Side-chain substitutions in a minibinder against a YceI family protein

The target was a bacterial YceI family protein.

Target sequence: MSLVDSSISPRTSRFITVDVFTSGYRAVGKVGVTSHGAMGMMNDSTHSSLDMNDARMARLLMPTKLVDHFEVIRMMKKQVHAMCLSRQEDLGPHAIVRGGYLSTVEHKIRLTTQMFEIEGVMELPGRFDFTALITEGTREFIPIFNATLTAILIPNLKVESAGILINRKTVDIMALLTHRVKPES

Starting binder sequence: MSLTVDGLMDSAVRSNAWAWVYRQQLMVAEELEADPDDPDLQRMQAEADRMEALLNQFDAAGSRGDKRRYASEFLDAFRRFEAVRRRRQ

Backbone model:
Amino acid sequence: MSLVDSSISPRTSRFITVDVFTSGYRAVGKVGVTSHGAMGMMNDSTHSSLDMNDARMARLLMPTKLVDHFEVIRMMKKQVHAMCLSRQEDLGPHAIVRGGYLSTVEHKIRLTTQMFEIEGVMELPGRFDFTALITEGTREFIPIFNATLTAILIPNLKVESAGILINRKTVDIMALLTHRVKPES
Amino acid sequence: MSLTVDGLMDSAVRSNAWAWVYRQQLMVAEELEADPDDPDLQRMQAEADRMEALLNQFDAAGSRGDKRRYASEFLDAFRRFEAVRRRRQ
Repeated sequence: MSLVDSSISPRTSRFITVDVFTSGYRAVGKVGVTSHGAMGMMNDSTHSSLDMNDARMARLLMPTKLVDHFEVIRMMKKQVHAMCLSRQEDLGPHAIVRGGYLSTVEHKIRLTTQMFEIEGVMELPGRFDFTALITEGTREFIPIFNATLTAILIPNLKVESAGILINRKTVDIMALLTHRVKPES
Repeated sequence: MSLTVDGLMDSAVRSNAWAWVYRQQLMVAEELEADPDDPDLQRMQAEADRMEALLNQFDAAGSRGDKRRYASEFLDAFRRFEAVRRRRQ
């Protein structure tokens, strides 16, 4: 826990533009982050919600109809499925876990929540371990790089992002793309 | 983002276009706060605002022909926006 006096609120060092998905809504706007970026903000266990500024919202099942535009909204982090970032650096300086050896290994993955399919890359210090990452991991939000998010019920709704933060508690299926059985060519 | 006139006739594709345009408007506005007289940023803001207006006109249009015309104009604005953005990088 930070020893910074909260009556002198920690300064937001900048705003980043994000595209956030819940089970029923998409919200696009700005969120304030410290030097630890989106990873730091979303994984900060001392706050259960996030504020989004200049937020425009749309229902997922009626994707062309904007419902509202608010100067600020509050979102419960546990209800967020995915946060799509505009730039990979918006994740923050510690998005990639280093094992202290030479480099990370890229794992091409596919995961789903009840509403979304995400394909992308995880960079890990070693072998892919579903239990360590998803079931027993300590970070609530995990980063998927160079990712595509697809809405299951409206598959033409596809979002490409340099980095997507996924709420691991909303994941229901995960697979390595190297294990996909290829159709005959 | 890869867009065609036929693609923009699909409501999910247009929803992504709305979200993308709004993200560009927010990012350009932030950069303009730091450098308000930059002509490339001003151009990008104008093209993003035009793209939003064209999506509104698309939604309000009563005919498929008018909708297709607004989608085509949207793609022109998209290409102009992207040309400036790539030049800056």

Every structure here was computed, and every outcome is a prediction drawn from a modelled interface, not a measurement.

The first mutant put Ser11→His, Ala12→Ile and Glu30→Leu into the starting binder, the initial template. Ser11 had rested on the target's Thr64 and Ala12 on its Asn156 and Leu157, while Glu30 grazed its Phe15. According to the model, the substitutions likely diminished binding greatly. No reliable pose emerged, so the cause was unclear.

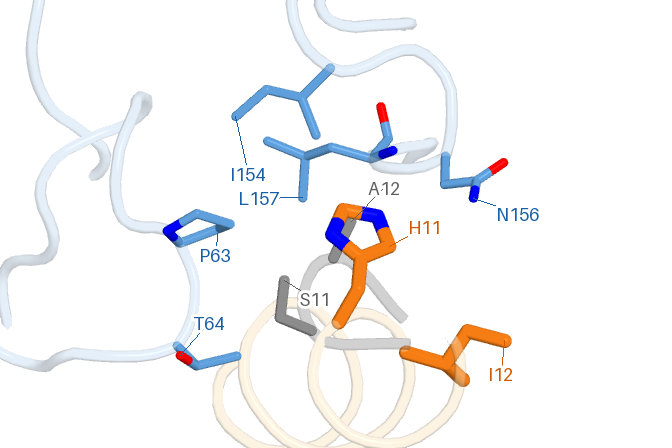
Ala12→Ile and Ser11→His overlaid on the template's pose near target Thr64, Asn156 and Leu157, with old side chains gray, new ones orange and target residues blue. Throughout, dashed lines are the polar contacts of just the one model drawn; some don't hold up in repeat predictions, and the text doesn't count them.

Next came Asn16→Tyr and Leu26→Phe, both in helix 2. Asn16 had hydrogen-bonded to the target's Arg26 and Lys158 backbone, and Leu26 lay against target Thr17, Gly29 and Lys30. The predicted outcome was a large loss of affinity. The binder could not be placed with confidence, perhaps because rings fitted poorly where smaller side chains had sat.

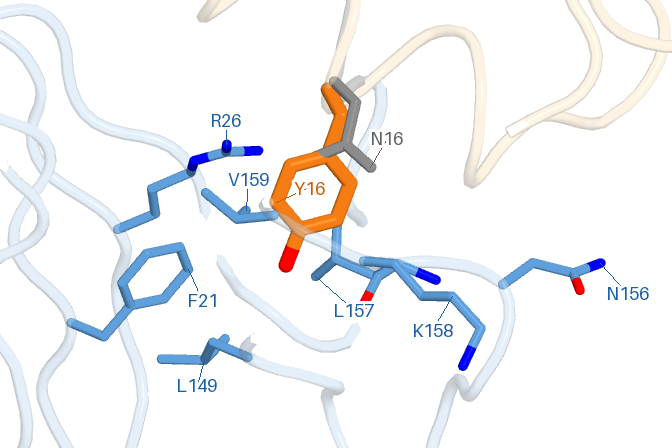
Asn16→Tyr overlaid on the template's pose, near target Arg26 and Lys158.

Ser15→Ala and Arg23→Lys altered the same helix. Ser15 had touched target Pro63 and Thr64, hydrogen-bonding to the Pro63 backbone. Arg23 had met target Thr17 and Val28 and formed a salt bridge with Asp19, close to the target's positive Arg26. The modelled result was improved binding, and this mutant became the template. Ala15 kept the packing without the hydrogen bond, while Lys23 kept the salt bridge and also nestled against Asp19. Alanine's preference for helices or a better fit of lysine could have helped.

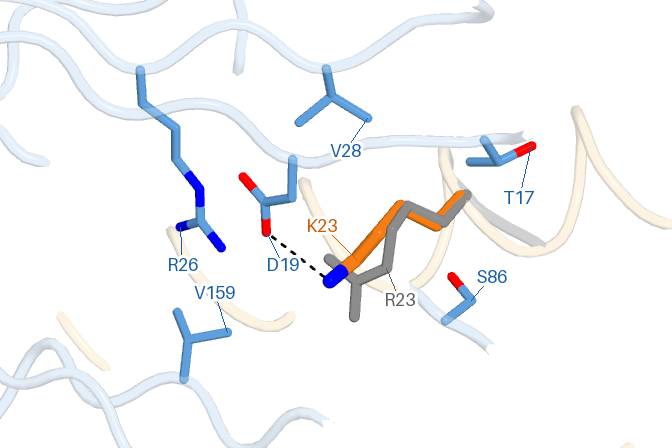
Arg23→Lys among target Thr17, Asp19, Arg26 and Val28.

Ser11→Thr was paired with Tyr22→Glu. Ser11 now only brushed target Pro63, whereas Tyr22, in helix 2, lay against target Val28, Arg56 and Leu66 and hydrogen-bonded to His69 and the Asp54 backbone. Swapping these in was predicted to leave a far weaker binder. There was no dependable pose, plausibly because a well-packed ring had given way to a charge near the target's acidic Asp54.

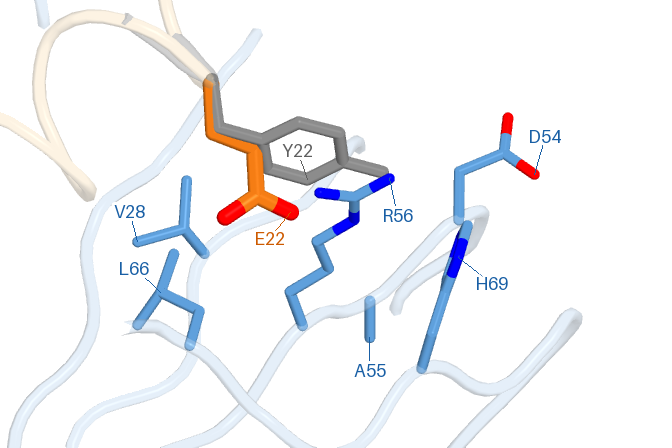
Tyr22→Glu overlaid on the template's pose, near target Val28, Asp54 and Arg56.

Ala15→Thr and Tyr22→Trp enlarged the alanine beside target Pro63 and Thr64 and the ring on target Val28 and Arg56. Given both, the binder was expected to bind worse. Thr15 traded its packing for a hydrogen bond to the target's Thr64 backbone. Trp22 bonded to the target backbone at Val28 and Asp54 and touched His69 without bonding to it. These contacts did not readily explain the loss.

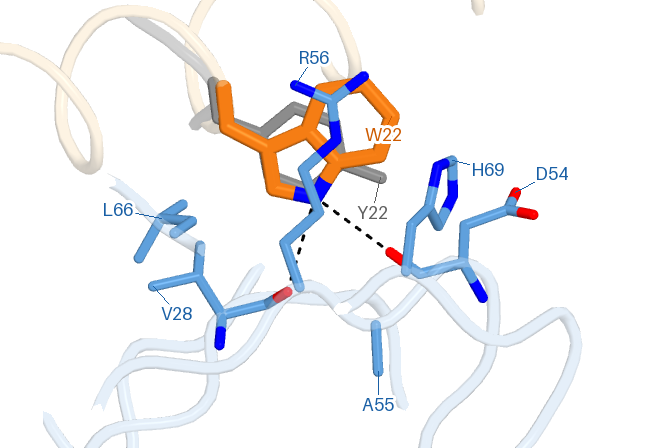
Tyr22→Trp among target Val28, Asp54, Arg56 and His69.

Another mutant combined Leu26→Phe, over target Thr17, Gly29 and Lys30, with Asp59→Gly, at a helix 3 position that skimmed target Lys65. This pair worsened predicted binding sharply. Phe26 kept leucine's partners and reached target Asp54, but binder Met27 lost its hold on target Thr17, and Gly59 made no lasting contact. The ring may have displaced its neighbor, or glycine may have loosened the helix.

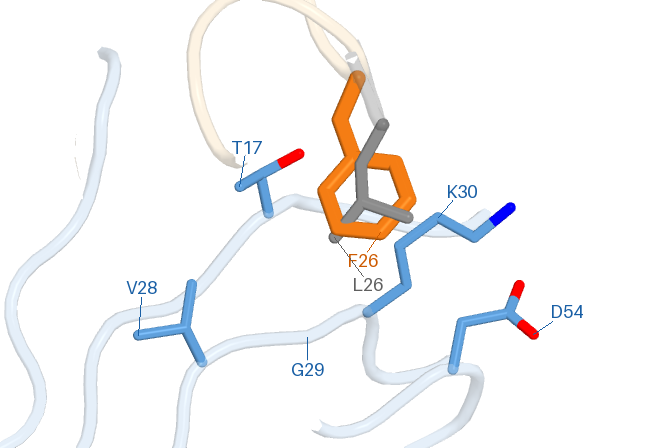
Leu26→Phe beside target Thr17, Gly29, Lys30 and Asp54.

Asp10→Gln and Glu30→Trp followed. Asp10, in a loop, had leaned on target Asn156 and hydrogen-bonded to it, while Glu30 scarcely reached target Phe15. By the model's account, binding likely fell a long way. No convincing pose was found, leaving the lost aspartate and the added bulk both suspect.

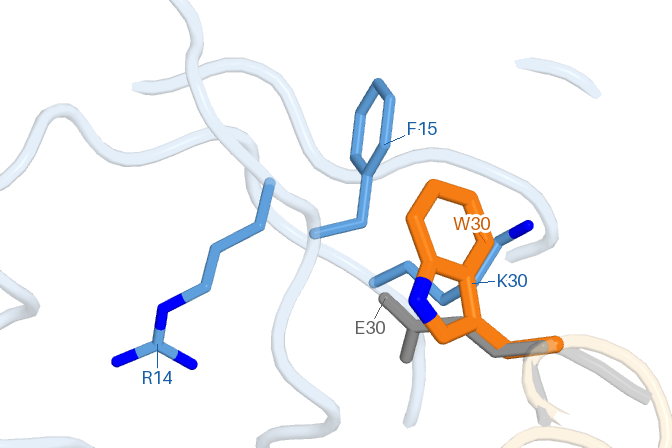
Glu30→Trp overlaid on the template's pose, near target Arg14, Phe15 and Lys30.

Ala15→Thr, Tyr22→Glu and Glu30→Met changed residues facing the target's Pro63 and Thr64, its Val28 and Arg56, and its Phe15, respectively. The prediction was a large drop in affinity. As with the earlier Glu22 mutant, the pose was uncertain, which again suggested that the ring mattered.

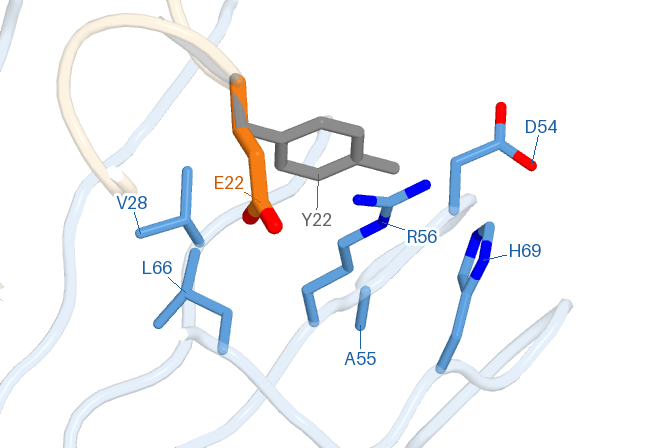
Tyr22→Glu overlaid on the template's pose, near target Val28, Arg56 and His69.

Lys23→Arg, Leu26→Gln and Glu52→Val came together. Lys23 had paired with target Asp19, Leu26 had covered target Thr17, Gly29 and Lys30, and Glu52 in helix 3 had formed a salt bridge with target Arg56. The computed effect on binding was a heavy loss. Both salt bridges vanished, Gln26 hydrogen-bonded to Thr17, and the binder shifted, losing contacts from Ala12 and Asn16 to target residues Asn156 through Lys158. The replaced side chains may have helped hold it in register.

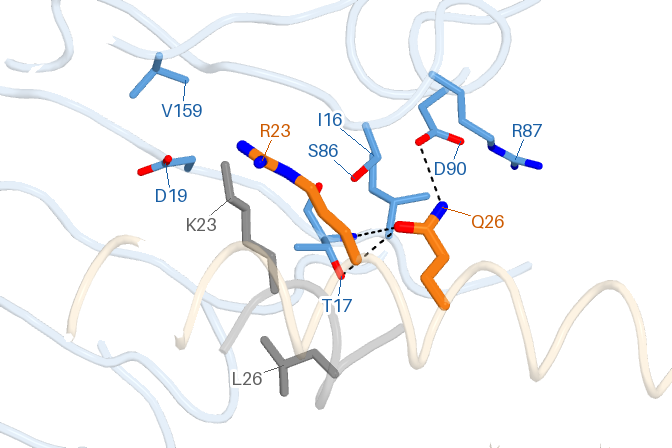
Lys23→Arg and Leu26→Gln near target Thr17, Asp19 and Ser86.

Asn16→Gln lengthened the residue bonded to target Arg26 and Lys158, and Asn56→Asp charged a helix 3 residue hydrogen-bonded to target Lys65. The swap left a much weaker binder in the model. Asp56 formed a salt bridge with Lys65. Gln16 kept the Lys158 backbone bond and touched target Leu157 but lost Arg26, perhaps because its amide reached too far.

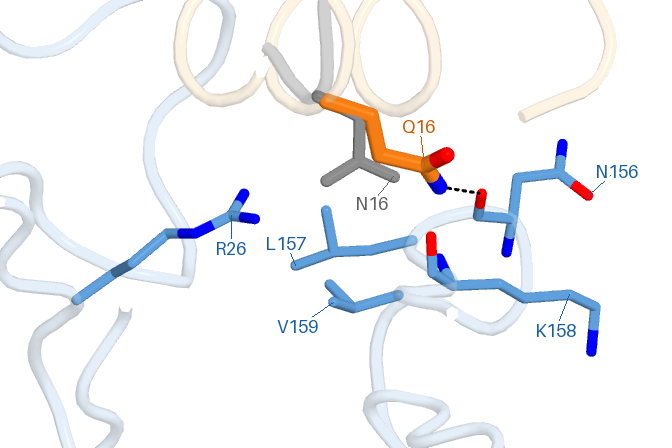
Asn16→Gln beside target Arg26, Leu157 and Lys158.

Trp18→Tyr and Glu30→Gln were then tried with Asn56→Asp. Trp18, in helix 2, had lain against target Lys65, the hydrogen-bond partner of binder Asn56, and Glu30 had grazed target Phe15. With all three, the binder was expected to bind better, and it became the template.

Gln30 settled against Phe15 and hydrogen-bonded to its backbone, possibly because an amide can donate a bond that a carboxylate cannot. Tyr18 stayed on Lys65, which now formed salt bridges with binder Asp56 and Glu52, although binder Tyr22 lost its bond to target His69. No substitution could take sole credit, but the presence of Asp56 here pointed to Gln16 as the previous mutant's problem.

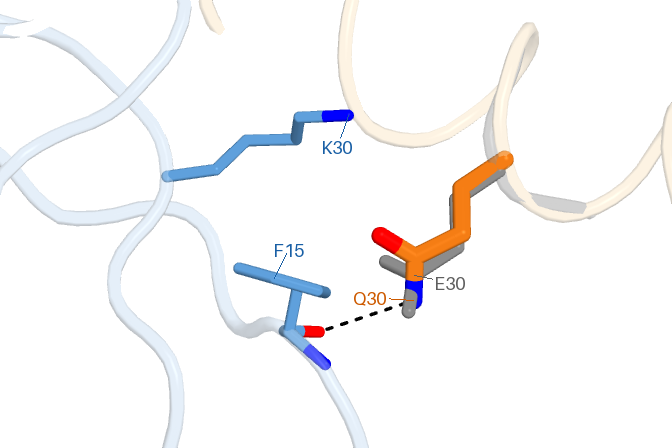
Glu30→Gln beside target Phe15 and Lys30.

The next mutant carried Val13→Ile, Lys23→Arg and Gln30→Ser. Val13 had brushed target Asn156, Lys23 had paired with target Asp19, and Gln30 had held target Phe15. The model indicated that binding likely diminished. Ile13 remained peripheral and Arg23 kept the salt bridge, but the packing on Asp19 went, and Ser30 seemed too short to reach Phe15.

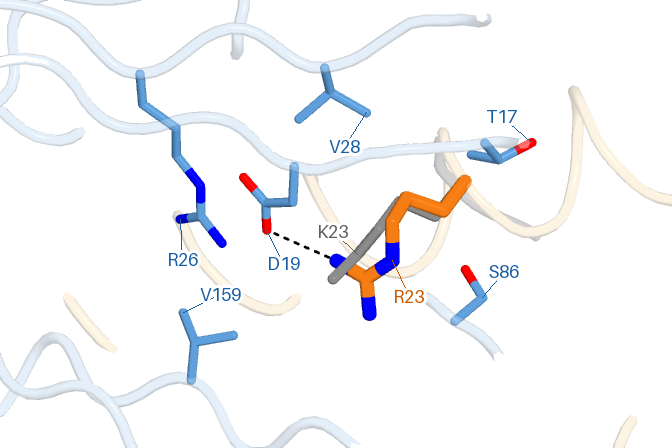
Lys23→Arg among target Thr17, Asp19, Arg26 and Val28.

Ser11→Glu, Lys23→Leu and Leu26→Lys replaced a light contact with target Pro63, the charged partner of target Asp19, and the cover over target Thr17, Gly29 and Lys30. The predicted outcome was a steep loss of affinity. Leu23 preserved the packing but could not form a salt bridge. Lys26 paired with target Asp54 while leaving Thr17 and Gly29, and binder Glu52 lost target Lys65. The new charge pair apparently could not compensate.

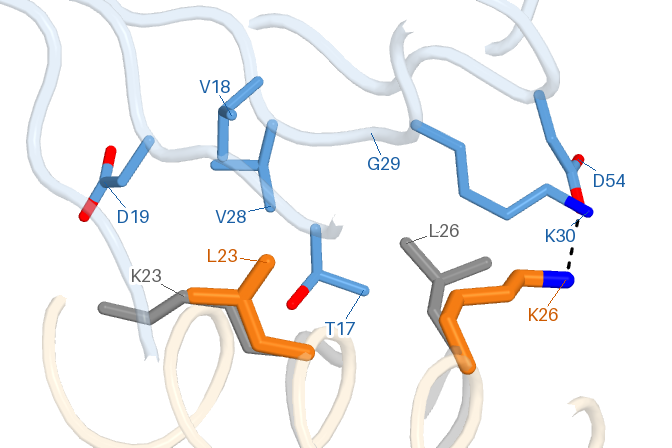
Lys23→Leu and Leu26→Lys near target Asp19, Lys30 and Asp54.

Ala12→Thr, Lys23→Gln and Met27→Phe changed helix 2 where it met the target's Asn156 and Leu157, its Asp19, and its Thr17 and Ser86, respectively. The result for modelled binding was a large loss. Thr12 gained neighbors, but Gln23 made no salt bridge and Phe27 hardly reached Thr17. Losing the charge and methionine's flexible fit probably both hurt.

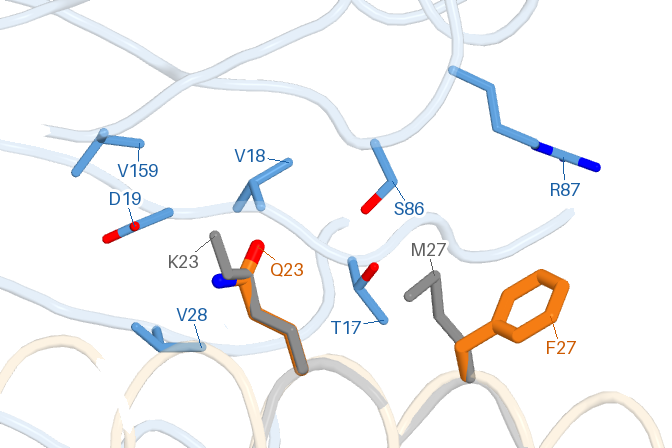
Lys23→Gln and Met27→Phe near target Thr17, Asp19 and Ser86.

Tyr18→His, Lys23→Gln and Met27→Glu altered the partners of target Lys65, of Asp19, and of Thr17 and Ser86. Swapping them in gave a far weaker predicted binder. His18 stayed on Lys65 and Glu27 hydrogen-bonded to Thr17 and Ser86, but Gln23 made only glancing contacts. Binder Gln30 also lost its packing on target Phe15. The added hydrogen bonds seemed a poor exchange for charge pairing and packing.

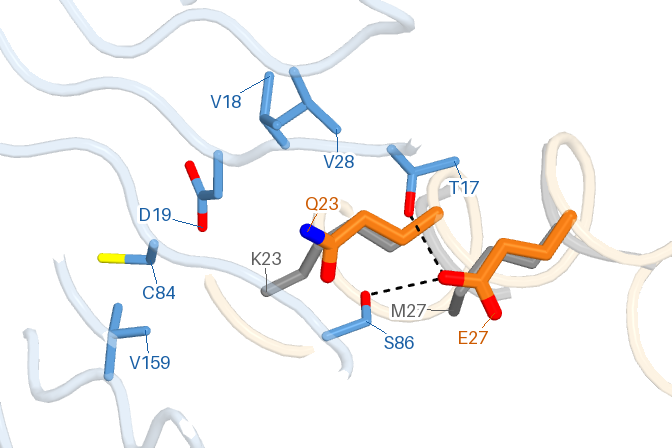
Lys23→Gln and Met27→Glu near target Thr17, Asp19, Val28 and Ser86.

Ala12→Phe enlarged the residue against target Asn156 and Leu157, while Tyr22→Phe removed the hydroxyl from the residue bonded to the target's Asp54 backbone. Given this pair, the binder was expected to bind much worse. Phe22 still packed but lost that bond. Phe12 moved to target Leu61, Pro63 and Ile154, and binder Asp10 and Ala15 lost packing, suggesting that its bulk pried this end away.

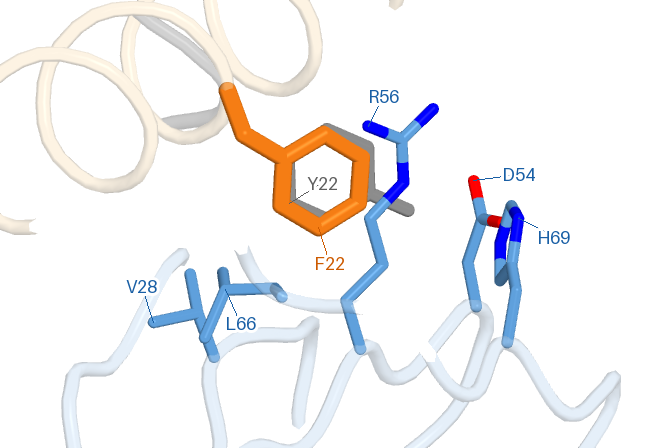
Tyr22→Phe among target Val28, Asp54, Arg56 and Leu66.

Ala12→Thr, Tyr22→Val and Asp56→Tyr revisited those positions by target Asn156 and Asp54, along with a salt bridge to target Lys65. The combination greatly worsened computed binding. Thr12 kept alanine's partners, Val22 lost the backbone bond, and Tyr56 found no stable contact. Binder Glu52 also let go of Lys65, so lost polar contacts were a plausible cause.

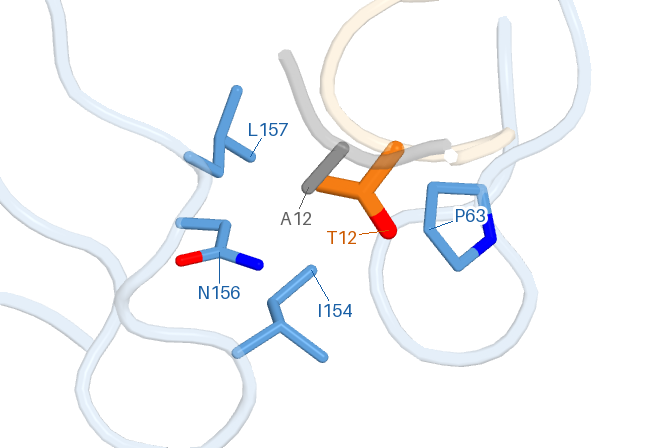
Ala12→Thr near target Pro63, Asn156 and Leu157.

Tyr18→Leu, Met27→Glu and Gln30→Ser replaced residues resting on the target's Lys65, its Thr17 and Ser86, and its Phe15. From what the model said, binding likely diminished severely. Leu18 moved to target Leu66, Glu27 bonded to Thr17 but left Ser86, and Ser30 lost Phe15. The grip probably loosened at several places at once.

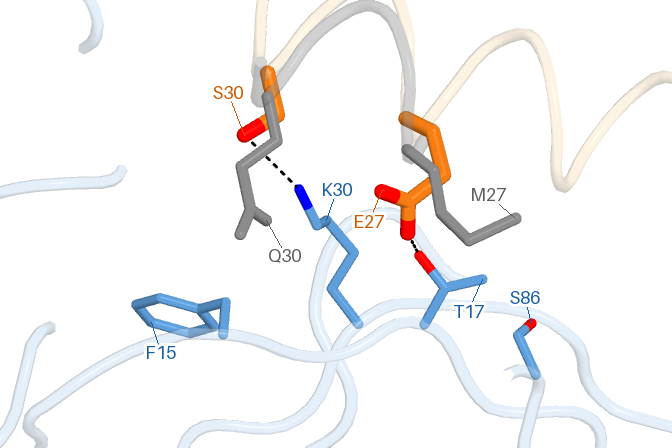
Met27→Glu and Gln30→Ser near target Phe15, Thr17 and Ser86.

The best design overall carried Ser15→Ala, Trp18→Tyr, Arg23→Lys, Glu30→Gln and Asn56→Asp. It was predicted to bind far better than the start, with a confidently modelled interface.

Final binder sequence: MSLTVDGLMDSAVRANAYAWVYKQQLMVAQELEADPDDPDLQRMQAEADRMEALLDQFDAAGSRGDKRRYASEFLDAFRRFEAVRRRRQ

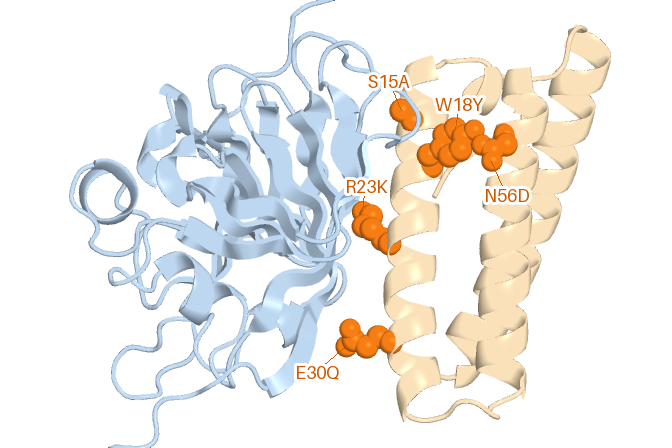
The final complex, with the target pale blue, the binder pale orange and side chains that differ from the start as orange spheres.

For this target, the predictions favored an interface carried by helix 2. They preferred small residues at binder positions 12 and 15 against the target's loops, Asn16 between target Arg26 and Lys158, and Tyr22 to combine ring packing with a bond to the target's Asp54 backbone. Further along, they favored Lys23 opposite target Asp19, nonaromatic hydrophobic Leu26 and Met27 over target Thr17, and Gln30 at target Phe15. Binder Tyr18 and the helix 3 acids Glu52 and Asp56 surrounded target Lys65.

The predictions disfavored bulk at binder positions 12 and 16, replacing Tyr22, removing the charge at 23, 52 or 56, and aromatic or polar residues at 26 and 27. Because substitutions always came in groups, each of these preferences remained an inference.